# Redesigning a nanobody against a streptococcal DUF1033 protein

The target, a DUF1033 family protein from Streptococcus: MYQVVELYGAFEPWWFLDDWKDDIIKVQHYDTFDEAMSAFKKQWTHLRVSHPFYKSRASLLAAFWDTKHQTWCDDCEESLQEYHSLALLKNWEELPEDEHQQQFERRNDPVRPLSACQLKKIG

The starting nanobody: QVQLVESGGGSAQPGGSLRLSCAVSGSLDNITLLGWFRQAPGKQRELVARITVVTGSKNYADSVKGRFTISRDNGWNTVYLQSNSLKPEDSAVYYCNVLKLSSDGSYVTHYWGQGTQVTVSS

Predicted complex (target, then binder):
């Protein structure tokens, strides 16, 4: 059982923080990898066209963003980048390595240090 | 198009309670997050509480945890914020917020109410 998941929040999907499911905005379920992969590719393309920046990993975890969309975190005393993210999961977990897809290991973003708030949460 | 109307604001003493309500109407398809933000004079708008539609999970700003409770009715027509143990630093305009996912899932849109004032005497 595979899940193609969209997320929206202040953390990229690959951190899998304790509360990561709180960012889920859409879920679709598929019986086979091929069906899930087809849906993932379609949605990946839609998100890529709609956002100027992205980082995508071979594990089929991707984040898409626009620097105009940030949210103030008073506890952090900083603005946090909002990410619209996409994940292909197997039984709600990260894909095993034999299902990774190297053509999706791509990015157009500059390398950025983590924010102070992200460092605390990832810790 | 979604319309949001807040109510329930007003004045309170420290330690008091207020219950804010947000009436949600219009096209409710693809609503994914509902919540409350607040903005005090000279400060930026900050998240107070939100509900994730898909999971039902609730999230709170650290400053309100244990004091505020977000809830909603079964039809998602009304979102509530029960604000207990109010402090002067809770004084702000409170805004209801809805996040709607586009039909192709490629972007999100925020909808905002006009706000309701909460004033806690110092």

The site includes the target's acidic Asp22 and Asp23, hydrophobic Ile24, Ile25 and Tyr8, and a helix bearing Gln43, His46 and Ser50. The binder's CDR1 and CDR2 meet target residues 22 to 25, CDR3 spans Ile25, Tyr8 and the helix, and the framework rests against the target's Trp72, Asp74 and Asp75.

Numbering is sequential along each chain and follows no antibody scheme. All structures and binding effects are computed estimates that await experimental confirmation. Each round mutates the reference, the best binder so far, which at first is the starting nanobody.

## CDR2 and its neighboring loops

Round 1 puts isoleucine in place of Thr55, which only grazes the target's Lys21. The predicted call is reduced binding. Ile55 settles against the target's Ile24, and hydrogen bonds form elsewhere, but the binder's Thr52 loses its bond to the backbone of target Asp22, and its Leu101 leaves target Ile25. The larger side chain may disturb the surrounding fit.

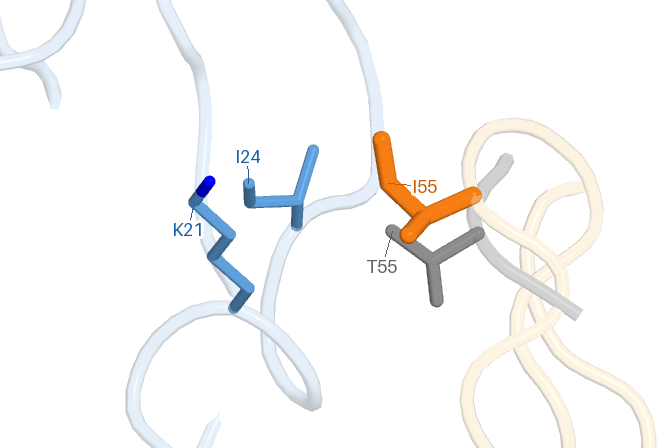
Isoleucine (orange) in place of Thr55 (gray), with the target's Lys21 and Ile24 in blue. The close-ups each come from a single predicted structure, whose polar contacts are dashed; only those that persist from model to model count as bonds in the text.

Round 2 puts tyrosine in place of Thr32, which rests on the target's Ile25, and valine in place of Thr52, which hydrogen-bonds to the target's Asp22 backbone. This form is predicted to grip far less tightly. No reliable pose emerges, so crowding by the ring and loss of the threonine hydroxyl at 52 remain conjectures.

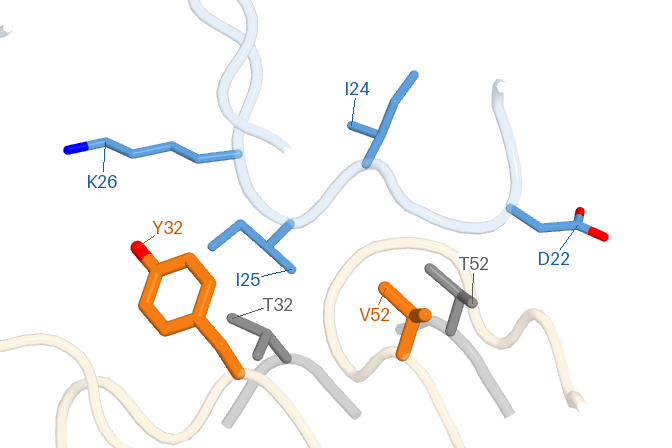
Tyrosine in place of Thr32 and valine in place of Thr52, with target Asp22, Ile24, Ile25 and Lys26.

Round 3 puts asparagine in place of that same Thr52, and threonine in place of Lys58, which has no lasting target contact. Given these mutations, the model expects improved binding, and both enter the reference. Asn52 hydrogen-bonds to the target backbone at Ile24 as well as Asp22. Its longer amide side chain plausibly bridges this stretch better, although a contribution from Thr58 cannot be excluded.

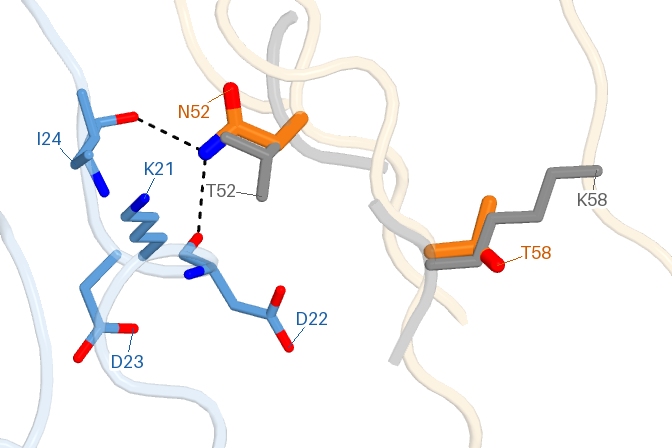
Asparagine in place of Thr52 and threonine in place of Lys58, with target Lys21 through Ile24.

Round 4 puts threonine back in place of the bridging Asn52, and alanine in place of Ser106, which lies against the target's His46 and hydrogen-bonds to its Ser50. Think of this pair as a predicted downgrade to binding. Thr52 keeps only the bond to target Ile24, while Ala106, lacking a hydroxyl, merely brushes the helix. Either polar loss could be responsible.

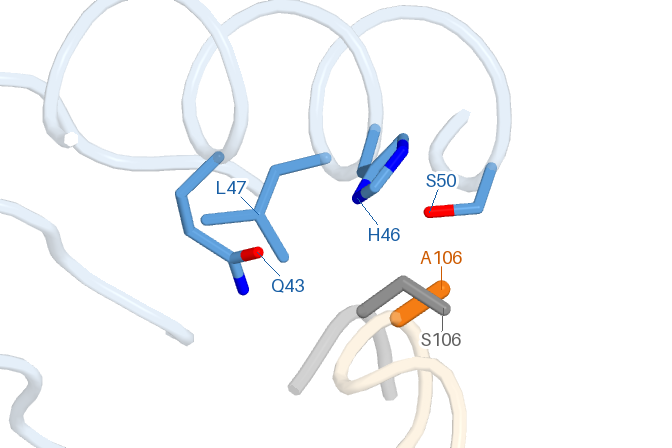
Alanine in place of Ser106, with target Gln43, His46, Leu47 and Ser50.

Round 5 puts lysine in place of Arg50, which forms a salt bridge with the target's Asp23, and aspartate in place of the backbone-bonding Asn52. The predicted call is greatly reduced binding. The model finds no dependable pose. Aspartate lacks asparagine's hydrogen-bond donor and brings negative charge to an acidic patch, while lysine lacks arginine's broad guanidinium group, so either may be at fault.

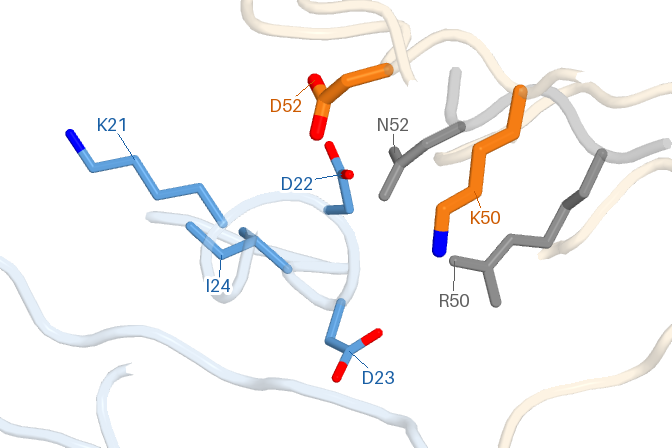
Lysine in place of Arg50 and aspartate in place of Asn52, with target Lys21 through Ile24.

## CDR1 and the tip of CDR3

Round 6 puts arginine in place of Leu33, which skims the target's Ile25, and threonine in place of Tyr107, which lightly touches the target's His51 and His84. This form is predicted to grip more tightly and becomes the reference. Arg33 forms a salt bridge with target Asp23 and a hydrogen bond to the backbone of target Tyr8. Thr107 stays peripheral, though the backbone of the binder's Gly105 now bonds to target His84. Charge pairing is the likelier cause, but the mutations are not tested separately.

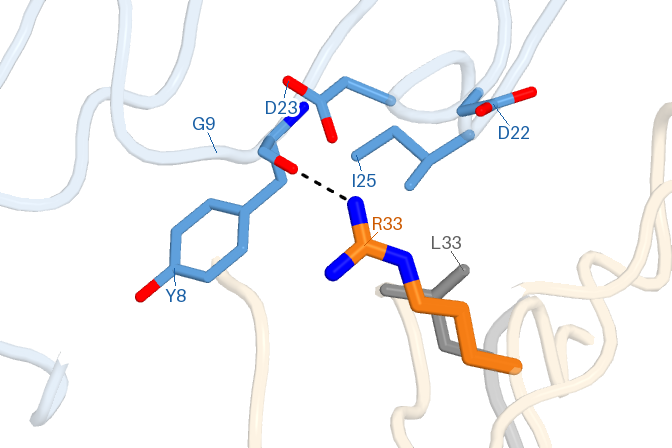
Arginine in place of Leu33, with target Tyr8, Asp22, Asp23 and Ile25.

Round 7 puts tyrosine in place of Arg33, the partner of target Asp23 and Tyr8, and alanine in place of Asp104, whose backbone bonds to target Gln43. Given this pair, the model expects sharply diminished binding. The binder docks differently, with Tyr33 on the target's Cys76 and Glu78 and the Ala104 backbone bonded to its Asp23. Arg33 may help fix the binder's orientation.

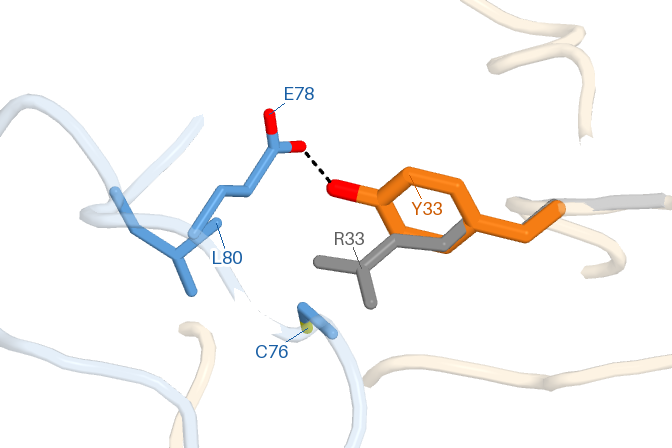
Tyrosine in place of Arg33, the old binder overlaid on the new pose, with target Cys76, Glu78 and Leu80.

Round 8 puts isoleucine in place of the salt-bridging Arg33, and threonine in place of Asn52, which spans the target backbone at Asp22 and Ile24. Think of these mutations as a downgrade to modelled binding. Ile33 leans on target Ile25, and Thr52 bonds only to target Asp22. Hydrophobic packing apparently does not repay the lost polar contacts.

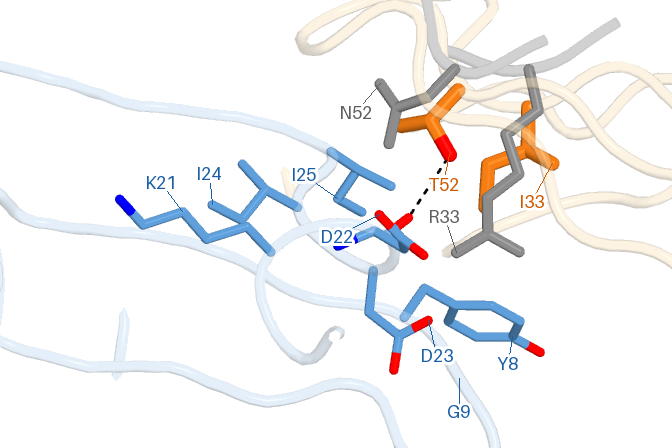
Isoleucine in place of Arg33 and threonine in place of Asn52, with target Tyr8 and Asp22 through Ile25.

Round 9 puts tyrosine in place of both Arg33, bonded to target Asp23 and Tyr8, and Leu101, which covers target Ile25 and Lys26. The predicted call is much weaker binding. The pose shifts, neither tyrosine holds a contact, and the binder's Arg50 lets go of target Asp22 and Asp23. Lost charge and added bulk may both contribute.

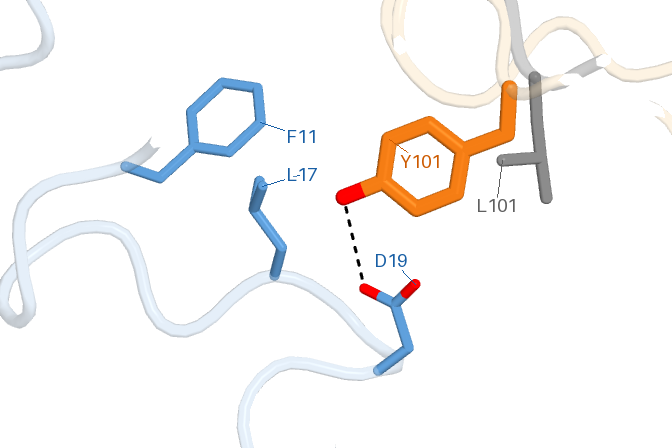
Tyrosine in place of Leu101, the old binder overlaid on the new pose, with target Phe11, Leu17 and Asp19.

Round 10 puts leucine in place of Asp104, whose backbone hydrogen-bonds to the target's Gln43. This form is predicted to grip about as tightly, and the reference keeps aspartate. Leu104 makes the same bond. Because the contact uses the main chain, the side chain probably matters little.

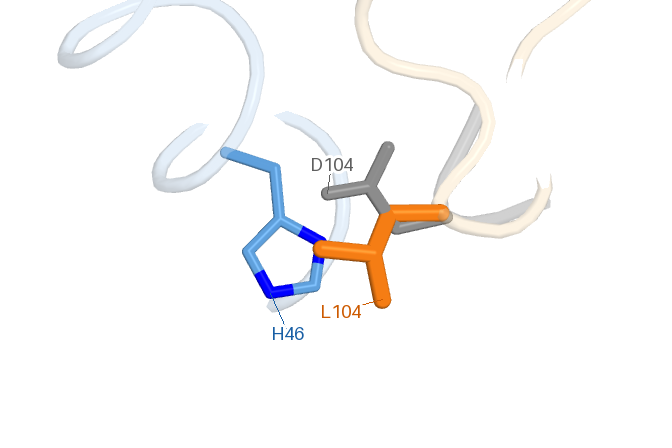
Leucine in place of Asp104, with target His46.

## The target's aspartate pair and its His46 helix

Round 11 puts asparagine in place of Arg50, which engages target Asp22 and Asp23, and leucine in place of Ser106, which meets target His46 and Ser50. Given these changes, the model expects diminished binding. Asn50 makes no stable contact, probably being too short as well as uncharged. Leu106 still lies on target His46 but lacks the hydroxyl to bond with target Ser50. Either loss may count.

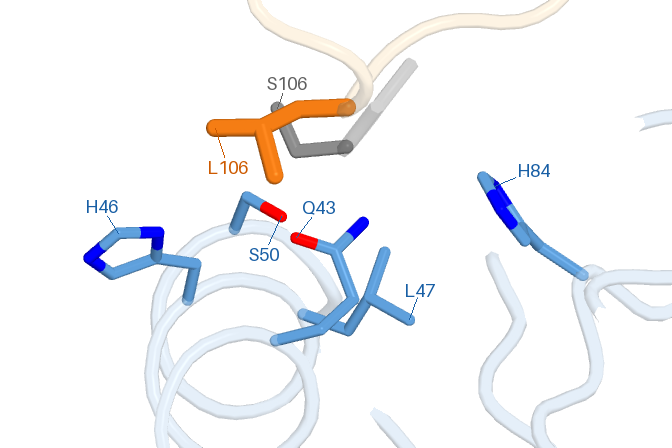
Leucine in place of Ser106, with target Gln43, His46, Ser50 and His84.

Round 12 puts arginine in place of Asn59, which hydrogen-bonds to the target's Asp22. Think of this mutation as a predicted upgrade to binding, and it joins the reference. Arg59 lies along that aspartate and forms a salt bridge with it. Here the gain belongs to a single mutation, most likely because a positive partner suits the carboxylate better than a neutral amide does.

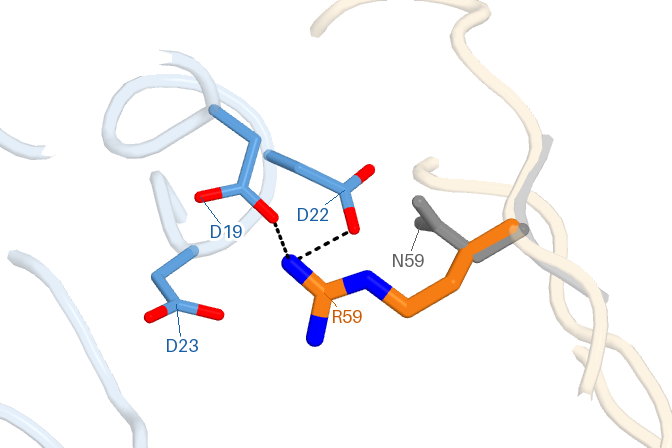
Arginine in place of Asn59, with target Asp19, Asp22 and Asp23.

Round 13 puts asparagine in place of Arg33, paired with target Asp23, and tyrosine in place of Arg50, now paired with both target Asp22 and Asp23. The predicted call is a large drop in binding. Asn33 just grazes target Ile25, Tyr50 finds no lasting partner, and even the binder's unchanged Arg59 loses its salt bridge. This suggests that the arginines work as a network.

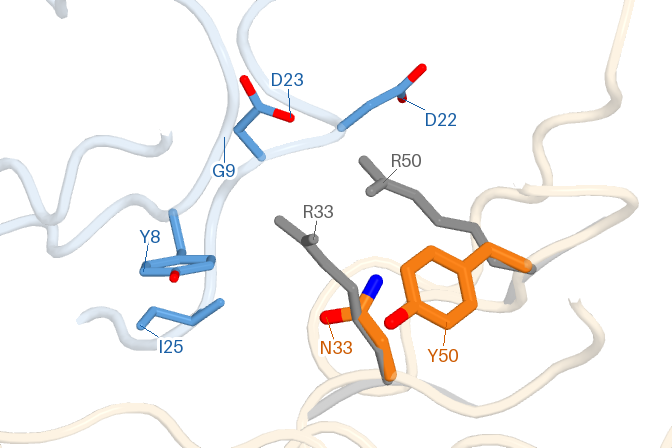
Asparagine in place of Arg33 and tyrosine in place of Arg50, with target Tyr8, Asp22, Asp23 and Ile25.

Round 14 puts valine in place of Asn52, bonded to the target backbone, and tyrosine in place of Ser106, beside target His46 and Ser50. This form is predicted to grip far less tightly. Val52 touches target Asp22 without hydrogen bonding, Tyr106 bonds to target His46 instead of Ser50, and the binder's Arg50 loses its bridge to target Asp23. A nonpolar group facing backbone, a large ring at the helix, or both may spoil the fit.

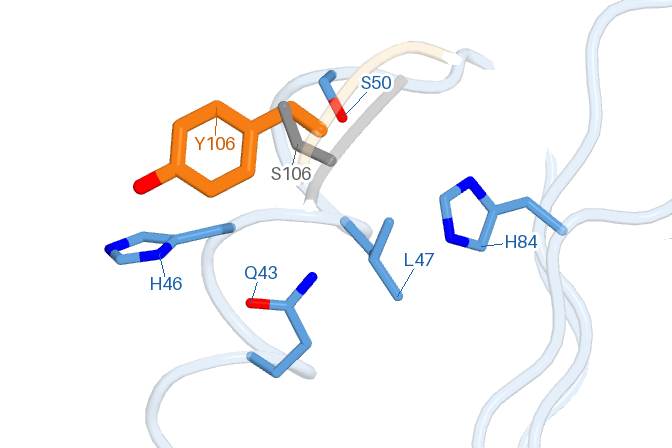
Tyrosine in place of Ser106, with target Gln43, His46, Ser50 and His84.

Round 15 puts isoleucine in place of both Arg33 and Arg59, the salt-bridge partners of target Asp23 and Asp22 respectively. Given this pair, the model expects diminished binding. Ile33 rests on target Ile25 and Ile59 on target Asp22, so contact persists, but it seems a poor substitute for complementary charge.

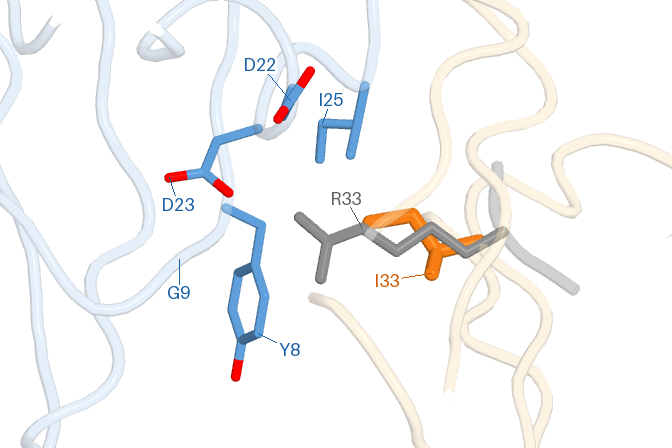
Isoleucine in place of Arg33, with target Tyr8, Asp22, Asp23 and Ile25.

## Around the target's Tyr8

Round 16 puts tyrosine alone in place of Arg33, which bonds to the target's Asp23 and Tyr8 backbone. Think of it as a major downgrade to predicted binding. Tyr33 keeps the backbone bond and presses against target Tyr8 and Ile25, but the salt bridge is gone. The binder's Arg50 also loses its bond to the target's Asp22 backbone, and its Val54 leaves target Ile24. Since the Ile33 variants also lack the charge yet suffer less, the ring's bulk probably adds a cost.

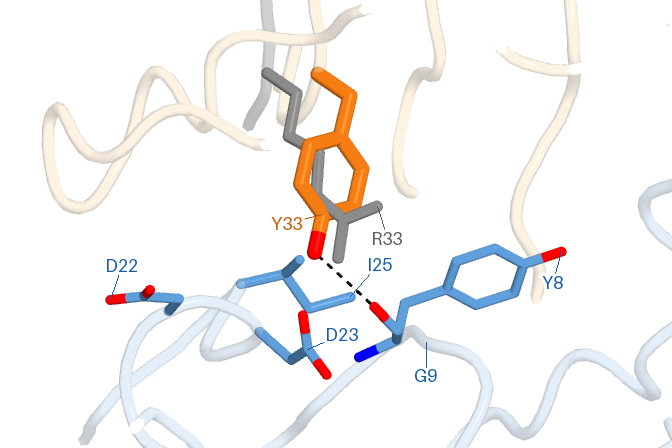
Tyrosine in place of Arg33, with target Tyr8, Asp22, Asp23 and Ile25.

Round 17 puts histidine in place of Leu99, which in the reference only brushes the target's Tyr8 and Ile25. The predicted call is greatly reduced binding. His99 and the binder's His110 both engage target Tyr8, while its Arg50 and Val54 lose the same contacts as in round 16. These changes do not readily explain so large a drop.

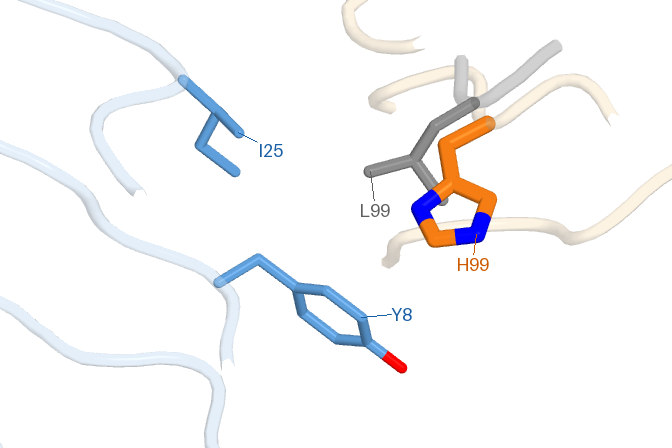
Histidine in place of Leu99, with target Tyr8 and Ile25.

## The whole interface

The best design is the reference from round 12, predicted to bind far better than the starting nanobody. It carries the new residues Arg33, Asn52, Thr58, Arg59 and Thr107.

Its sequence: QVQLVESGGGSAQPGGSLRLSCAVSGSLDNITRLGWFRQAPGKQRELVARINVVTGSTRYADSVKGRFTISRDNGWNTVYLQSNSLKPEDSAVYYCNVLKLSSDGSTVTHYWGQGTQVTVSS

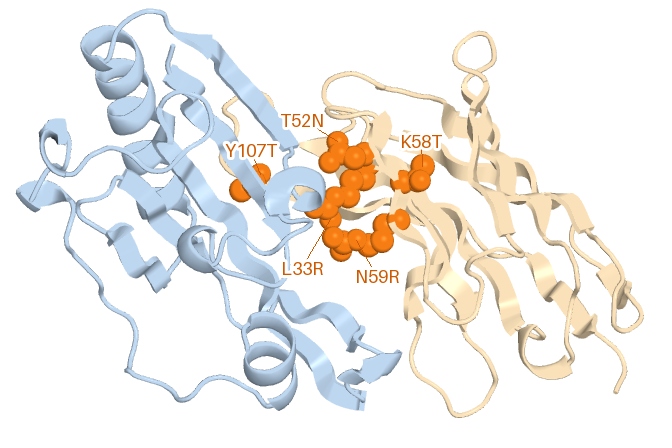
The final complex, with the target pale blue, the binder pale orange and side chains that differ from the start as orange spheres.

The predictions favor a binder that surrounds the target's Asp22 and Asp23 with arginines at positions 33, 50 and 59, and reaches the adjacent backbone with asparagine at 52. Single mutations support the choices at 33 and 59, whereas those at 50 and 52 rest on paired changes.

Around this polar center, they favor keeping the binder's Thr55 and Leu99 and, less certainly, Thr32 and Leu101 against the target's Ile25, with a small hydroxyl-bearing side chain at 106 facing the helix. Position 104 binds through its backbone and accepts either aspartate or leucine.

They disfavor trading the arginines for neutral residues, especially tyrosine at 33, and placing isoleucine at 55 or histidine at 99. Valine or aspartate at 52, and tyrosine at 32, 101 or 106, also warrant caution, though each is seen only alongside another mutation. At this site, added packing is not predicted to make up for lost salt bridges and backbone hydrogen bonds.